Engineer: The target is a potassium transporter peripheral membrane component from Verrucomicrobia bacterium ADurb.Bin070, possibly one domain of it: MLTKEVETDPAESAADLLDIHTERLKVRGGSSVCGQSLRAINLRARVGASVIGIERQGATQVNPTADDTLEAGDVVLVLGDDEQIERTRVLLA

The starting binder is a nanobody: DVQLQESGGGLVQAGGSLRLSCAASGSLLDFFDVGWWRQAPGKEREFVARIHGNTDIGLADSVKGRFTISIDSAENTLALQMNRLKPEDTAVYYCFALNLNLYWGQGTQVTVSS

The two are predicted to dock like this:
């Protein structure tokens, strides 16, 4: 998981950081990401969000590596702002 | 930047068909995903169909066998053919296109009467 702080106008930077949050997003069974590694999916480059966890069958893998794969029914813990999370929701469907 | 405009919605009897179109101001082939979501009154929007990488088609379970999604590259339009429509398909249908940005159309109303 990578959360980057940006040094800009302190008031604006603080407001931007407060808009960052996490969301639990389910991988749909027909999603194109099924069977792909996090490296191949490359969420950061595609939608700007970070994967910080994968829940599978009740077990949670925290800070998954780039070689970890997504499977149908996984719940992905995603870090980002509202737009990044929405883009991720669309990508995982 | 990219503008999406849906058309083809309307009122149809259960069992009938409609074909939705989505015209785009930029090339649909340049996106990671293009497709359709829908939202019934008082409900959360839900996934309907997408094309990933211009060839990999995904459909929601509730529409498999009834809906078909395609891109007409010559017309630069995305189409959703909806057959054997049911009252539960009643919703506003939104075209989307996803690359580094997510673009939505205005939506087109589909109403299926019983």
């Amino acid at each position: 998981m990578l959360t980057k702080e940006v040094e800009t106008d302190p008031a604006e930077s603080a407001a931007d950081l407060l808009d960052i949050h996490t969301e639990r997003l389910k991988v749909r069974g027909g999603s194109s990401v099924c069977g792909q590694s996090l490296r191949a999916i490359n969420l950061r480059a595609r939608v700007g969000a970070s994967v910080i966890g994968i829940e599978r069958q009740g077990a949670t893998q925290v800070n998954p590596t780039a070689d970890d794969t997504l499977e149908a029914g996984d719940v992905v813990l995603v870090l980002g702002d509202d737009e990044q999370i929405e883009r991720t929701r669309v990508l995982l469907a | 930047d990219v503008q999406l405009q849906e058309s083809g919605g309307g009122l149809v009897q259960a069992g009938g068909s409609l074909r939705l179109s989505c015209a785009a101001s930029g090339s649909l082939l340049d996106f990671f995903d293009v497709g359709w979501w829908r939202q019934a009154p008082g409900k959360e929007r839900e996934f309907v169909a997408r094309i990933h990488g211009n060839t990999d088609i995904g459909l929601a379970d509730s529409v498999k066998g009834r809906f078909t999604i395609s891109i007409d590259s010559a017309e630069n339009t995305l189409a959703l053919q909806m057959n054997r429509l049911k009252p539960e398909d009643t919703a506003v249908y939104y075209c989307f296109a996803l690359n580094l940005n997510l673009y939505w159309g205005q939506g087109t109303q589909v109403t299926v009467s019983s």

What does the site look like?

Analyst: Numbering each chain sequentially, with no antibody scheme, the target offers helical residues A45 to V47, E86, R87 and R89 to L91, plus loop residues including R28, G30, S32 and A93. It mixes hydrophobic side chains with several arginines. All structures and binding effects here are computed and would need experimental confirmation.

Engineer: Each step modifies the template, meaning the best design so far. In binder CDR1, D33 grazes target L91. Is the replacement D33L predicted to be neutral for binding?

Analyst: No, detrimental, and the binder has no reliable pose. Leucine looks suited to a hydrophobic neighbor, so the contacts don't explain this. The starting design remains the template.

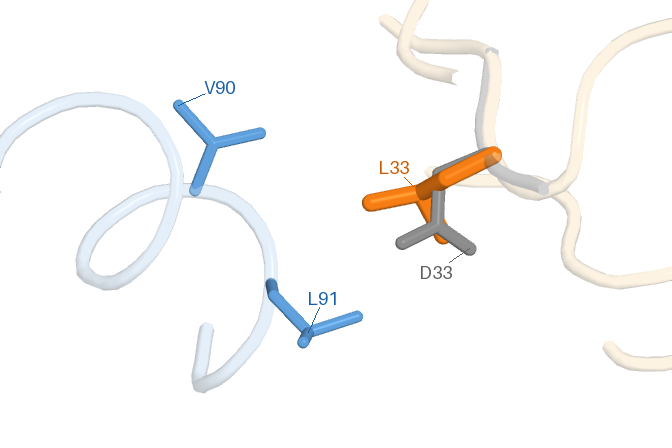
D33L overlaid on the template near target V90 and L91, with the old side chain gray, the new orange and target residues blue. These views use one predicted model apiece and draw its polar contacts as dashes; the description keeps to bonds found in a majority of the models.

Engineer: Next come H52F in CDR2 and L100I in CDR3. H52 rests against target S32, and L100 against target R46. Do they make a weaker predicted binder?

Analyst: Not weaker; stronger, in fact, and both enter the template. F52 still meets S32, while I100 lies against target V47 and hydrogen-bonds through its backbone to target R87. Binder R50 gains hydrogen bonds to the backbone of target V90 and L91, though it leaves S32 and binder L98 leaves L91. The binder may sit more snugly, but neither replacement can be credited alone.

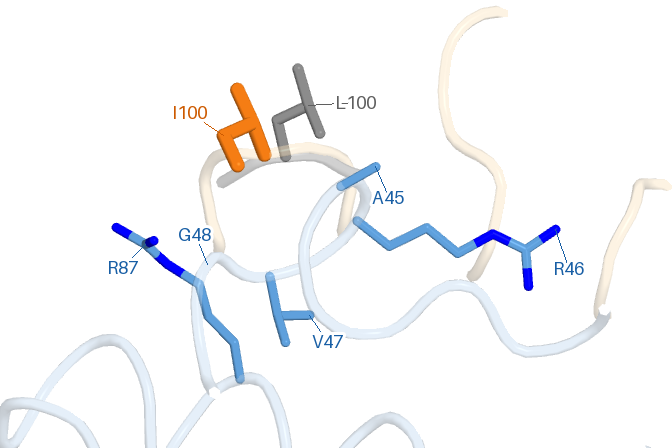
L100I beside target R46, V47 and R87.

Engineer: G53, in CDR2, has no steady target contact. Does G53E improve predicted binding?

Analyst: Yes, an improvement. E53 forms a salt bridge with target R46. Placing a negative charge by that arginine, where glycine offered no side chain, probably explains the gain. E53 joins the template.

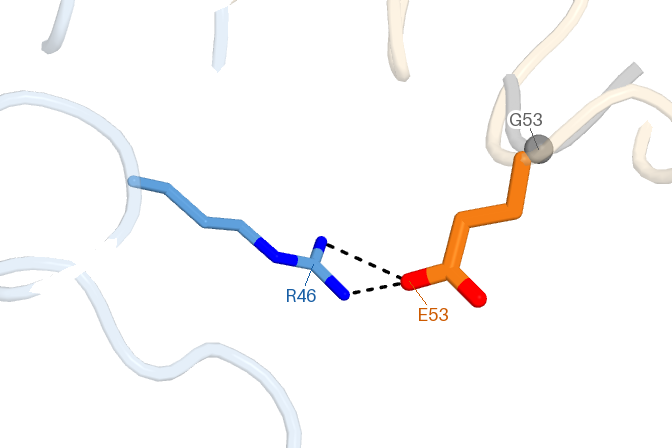
G53E beside target R46.

Engineer: In CDR2, R50 hydrogen-bonds to the backbone of target V90, L91 and A93, but sits near the like charge of target R28, which L59 brushes. Do R50Y and L59F give better predicted affinity?

Analyst: No, much poorer, with no dependable pose. Tyrosine removes the charge repulsion but probably cannot reproduce arginine's multiple hydrogen bonds. L59F may also contribute.

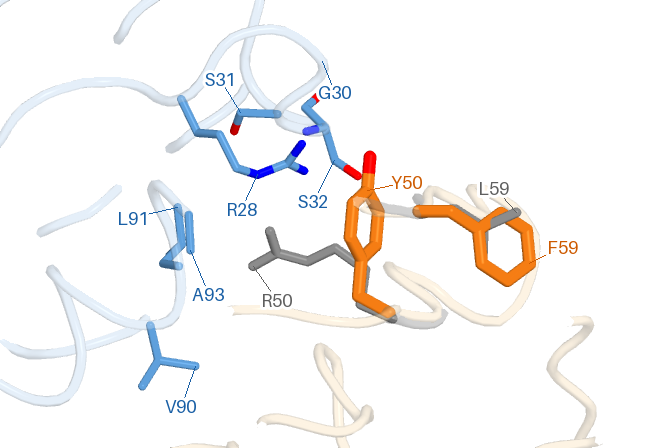
R50Y and L59F overlaid on the template near target R28, V90, L91 and A93.

Engineer: Binder F32, in CDR1, lies against target R46 and L91, and E53 pairs with R46. With F32R and E53R, is modelled binding more or less avid?

Analyst: Far less avid, and the placement is uncertain. Two new positive charges near R46 would plausibly trade attraction for repulsion.

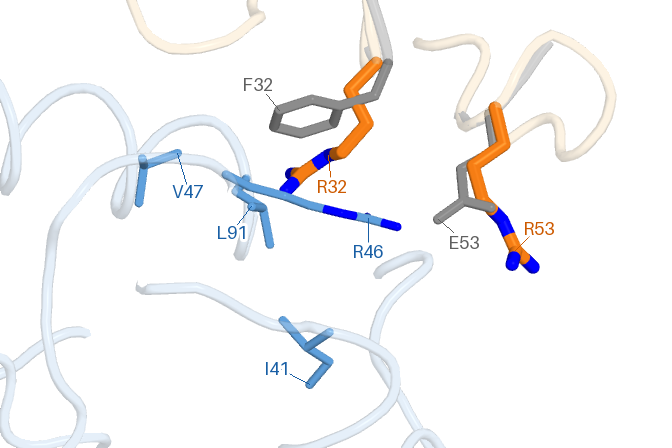
F32R and E53R overlaid on the template near target R46, V47 and L91.

Engineer: Take F32Y, R50W and N101Q. F32 contacts target R46 and L91, R50 binds target backbone, and N101 in CDR3 skims target R87. Is the set predicted to be neutral?

Analyst: No, severely detrimental, without a trustworthy pose. Losing R50's hydrogen bonds is one possible cause, though the three effects cannot be separated.

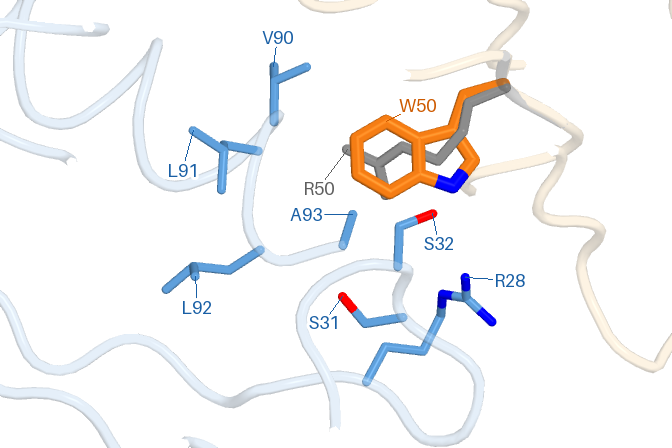
R50W overlaid on the template near target R28, V90, L91 and A93.

Engineer: F32A, R50P and L59I alter that same ring and arginine, plus the leucine near target R28. Is the predicted binder weaker?

Analyst: Yes, much weaker, with no settled position. Alanine removes the ring's surface, while proline donates no hydrogen bonds and may distort the backbone.

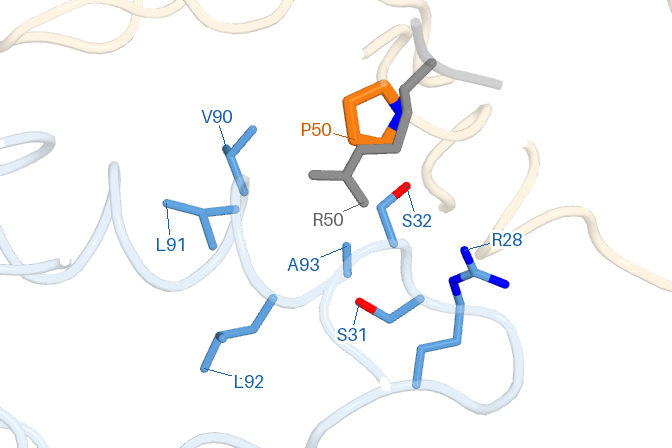
R50P overlaid on the template near target R28, V90, L91 and A93.

Engineer: Binder D33 now lightly touches target V90 and L91. Does D33V represent a predicted improvement?

Analyst: No, a large regression, and no convincing pose emerges. The contacts offer no explanation, but hydrophobicity at this position is evidently not enough.

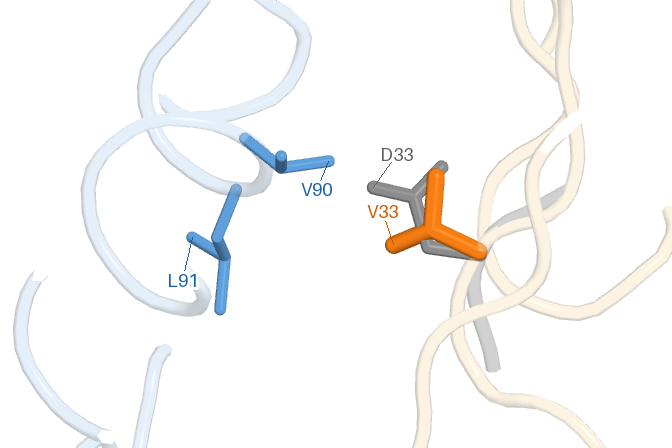
D33V overlaid on the template near target V90 and L91.

Engineer: Now F32E, D33R and L102Q. F32 and D33 both border target L91, and L102 in CDR3 nestles against target E86, R87 and V90. Is the expected affinity better?

Analyst: No, far poorer, with the pose unresolved. Glutamate and glutamine replace two hydrophobic contacts, and the arginine adds charge beside V90 and L91. All that polarity probably suits the patch badly.

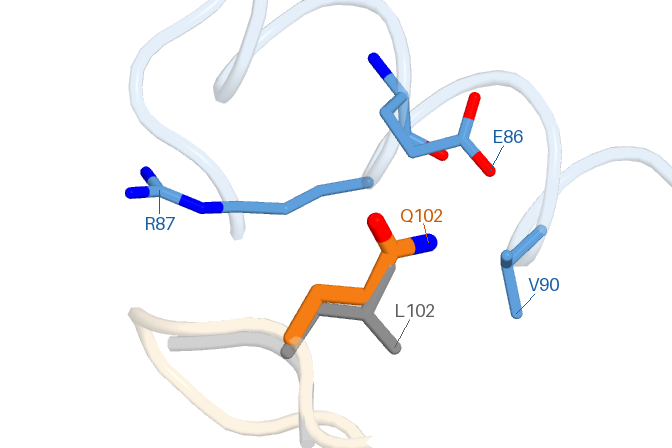
L102Q overlaid on the template near target E86, R87 and V90.

Engineer: F32W and L102W enlarge those two hydrophobic contacts, while D56Q changes a CDR2 residue that grazes target S32. Is predicted binding more or less avid?

Analyst: Far less avid, lacking a reliable pose. The tryptophans may be too bulky, although D56Q is not ruled out.

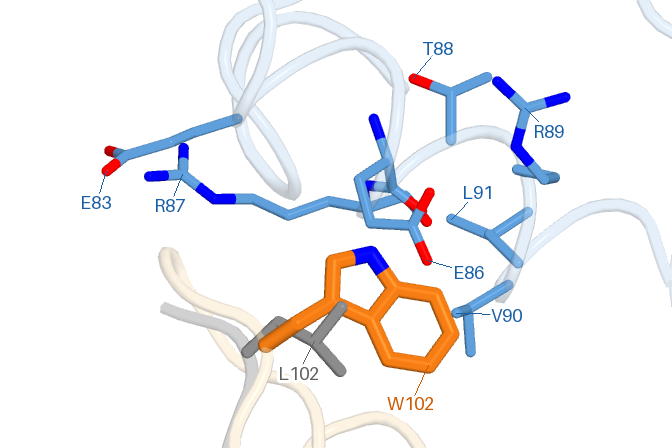
L102W overlaid on the template near target E86, R87, V90 and L91.

Engineer: F32G and L102P change the ring on target R46 and the leucine on target E86, R87 and V90. Are they neutral in the predictions?

Analyst: No, strongly detrimental, and the binder is not placed with confidence. Both reduce the contact surface and could change the shapes of their loops.

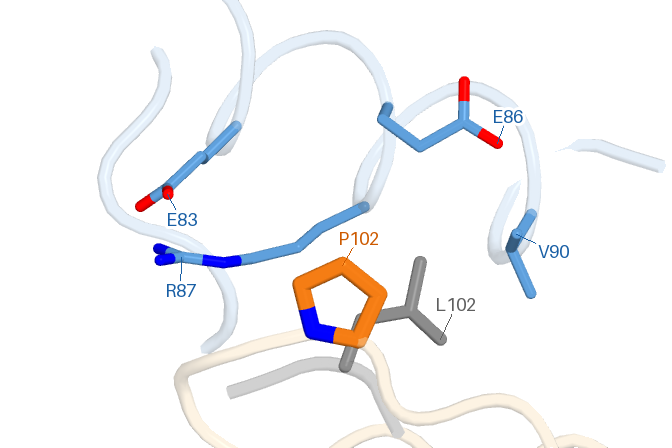
L102P overlaid on the template near target E86, R87 and V90.

Engineer: In CDR3, L98 contacts target V47, R87, V90 and L91, I100 meets V47 and R87, and N101 skims R87. Do L98H, I100W and N101W weaken predicted binding?

Analyst: Yes, greatly, leaving no credible pose. Polar histidine may fit poorly in L98's hydrophobic surroundings, and two tryptophans could crowd the loop.

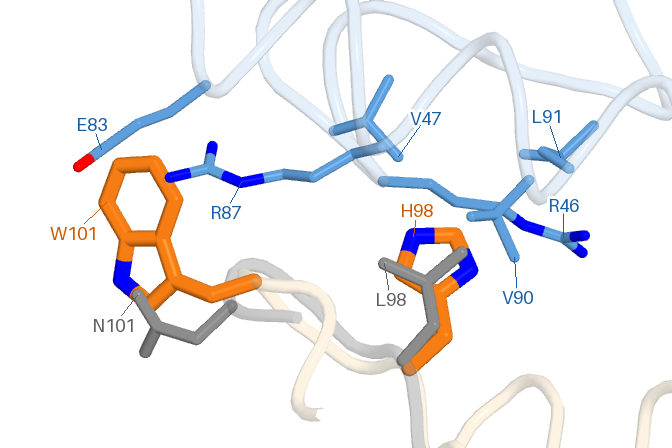
N101W and L98H overlaid on the template near target V47, R87, V90 and L91.

Engineer: Binder F52 rests on target S32, and E53 pairs with target R46. Are F52Y and E53Y together a predicted improvement?

Analyst: No, a large regression. Y52 hydrogen-bonds to R46, but Y53 hardly reaches it. The neutral hydrogen bond seemingly cannot compensate for the lost salt bridge, consistent with the gain from G53E.

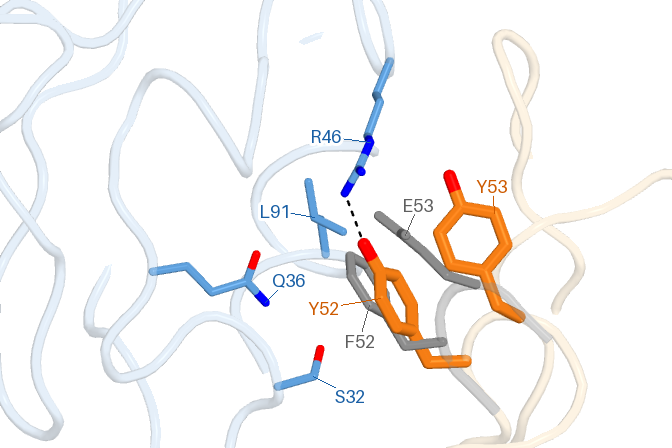
F52Y and E53Y beside target S32, Q36 and R46.

Engineer: Consider D33Y, N99D and I100L. D33 brushes target V90 and L91, N99 in CDR3 brushes target R46, and I100 meets target V47 and R87. Is computed affinity better?

Analyst: No, much poorer. Y33 presses against V90 and L91 and hydrogen-bonds to V90's backbone, D99 only grazes R46, and L100 keeps isoleucine's contacts. Binder R50 gains target G30 and S32, while binder F32 loses L91 and framework F47 loses target R28. The binder may have shifted, but these contacts don't clearly explain so large a drop.

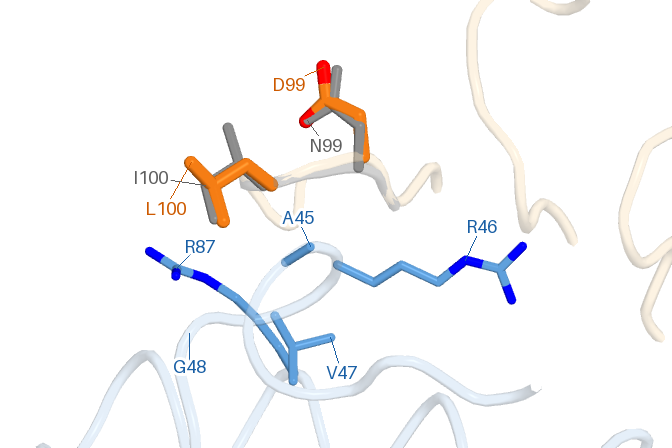
I100L and N99D beside target R46, V47 and R87.

Engineer: R50Y and L98Y replace the arginine that binds target backbone and the leucine amid target V47, R87, V90 and L91. Is modelled binding more or less avid?

Analyst: Far less avid, with no dependable pose. Every variant lacking R50 has fared this way, suggesting that it matters, though each carries other replacements. Y98 may also be too large.

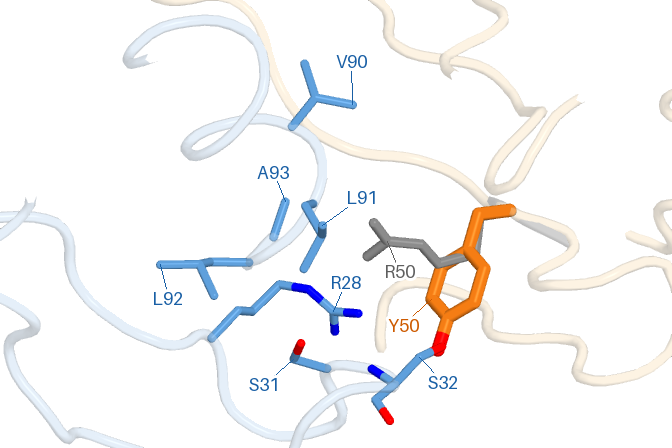
R50Y overlaid on the template near target R28, V90, L91 and A93.

Engineer: Next are D33L, L98M and I100R. D33 skims target V90 and L91, L98 contacts both plus target V47 and R87, and I100 meets V47 and R87. Is the combination predicted to be neutral?

Analyst: No, beneficial, and all three enter the template. L33 sits against V90 and L91, M98 keeps R87, V90 and L91, and R100 only brushes target A45, R46 and R87. Binder F32 leaves L91, and R50 exchanges its V90 and L91 hydrogen bonds for one to target G30's backbone, also regaining target S32.

Flexible methionine may help leucine fit against the hydrophobic patch. D33L alone hurt the starting design, so its value seems to depend on its surroundings.

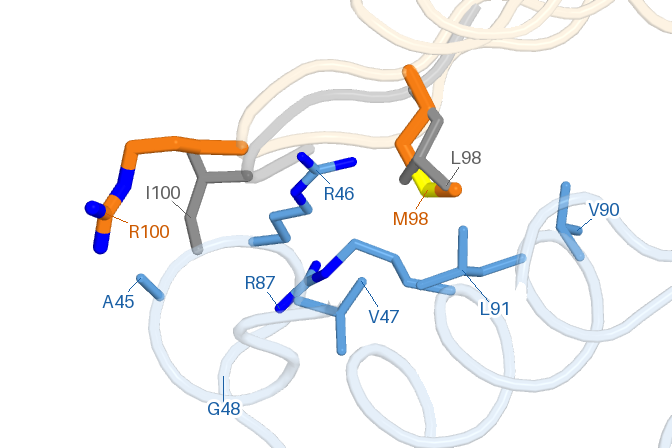
L98M and I100R beside target R46, R87, V90 and L91.

Engineer: Binder F32 now rests on target R46, and L33 on target V90 and L91. Do F32W and L33I make a weaker predicted binder?

Analyst: Yes, much weaker. Both keep their partners, but binder R50 loses target S32 and framework W104 loses V90. The larger ring or isoleucine's branching near the backbone may nudge the binder out of place.

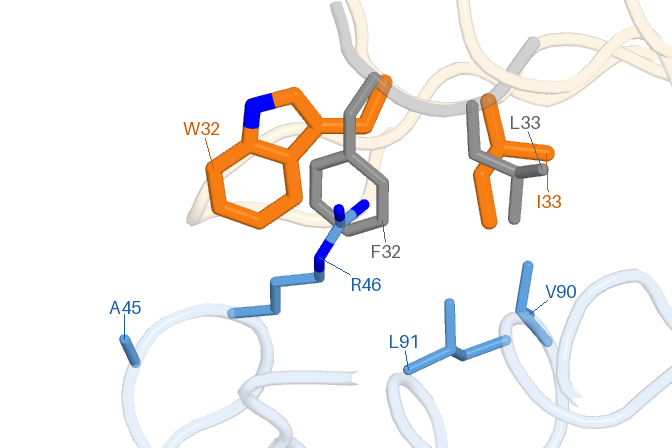
L33I and F32W beside target R46, V90 and L91.

Engineer: Which design comes out best overall?

Analyst: The template carrying D33L, H52F, G53E, L98M and L100R. It has a confidently modelled interface and is predicted to bind far better than the start: DVQLQESGGGLVQAGGSLRLSCAASGSLLDFFLVGWWRQAPGKEREFVARIFENTDIGLADSVKGRFTISIDSAENTLALQMNRLKPEDTAVYYCFAMNRNLYWGQGTQVTVSS

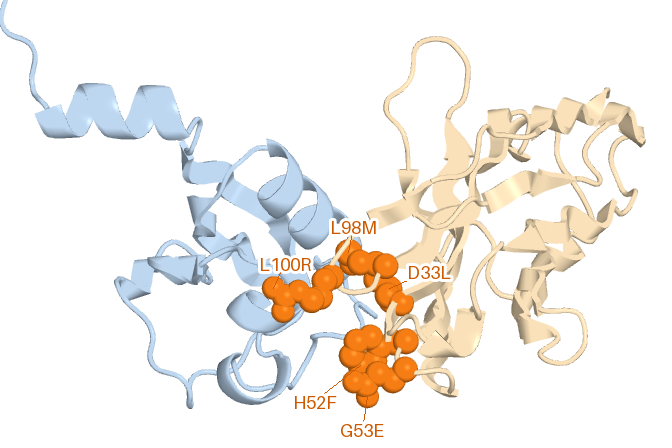
The final complex, with the target pale blue, the binder pale orange and side chains that differ from the start as orange spheres.

Engineer: What does this target want from a binder?

Analyst: The predictions favor hydrophobic cover for target V90 and L91. Binder L33 and M98 reach both, while W37, F96, L102 and W104 surround V90. At target R46, they favor phenylalanines at binder positions 32 and 52 and glutamate at 53, the only gain traced to a single replacement. They also favor keeping binder R50 for backbone hydrogen bonding, despite nearby target R28. Position 100 appears more permissive.

They disfavor losing the acid at 53, replacing F32 or R50, and putting polar, very bulky or proline side chains at 102 or rings at 98, although that evidence comes from combined replacements. At 33, valine is disfavored, and leucine appears in a gain only alongside M98 and R100, so the predictions favor keeping those three together.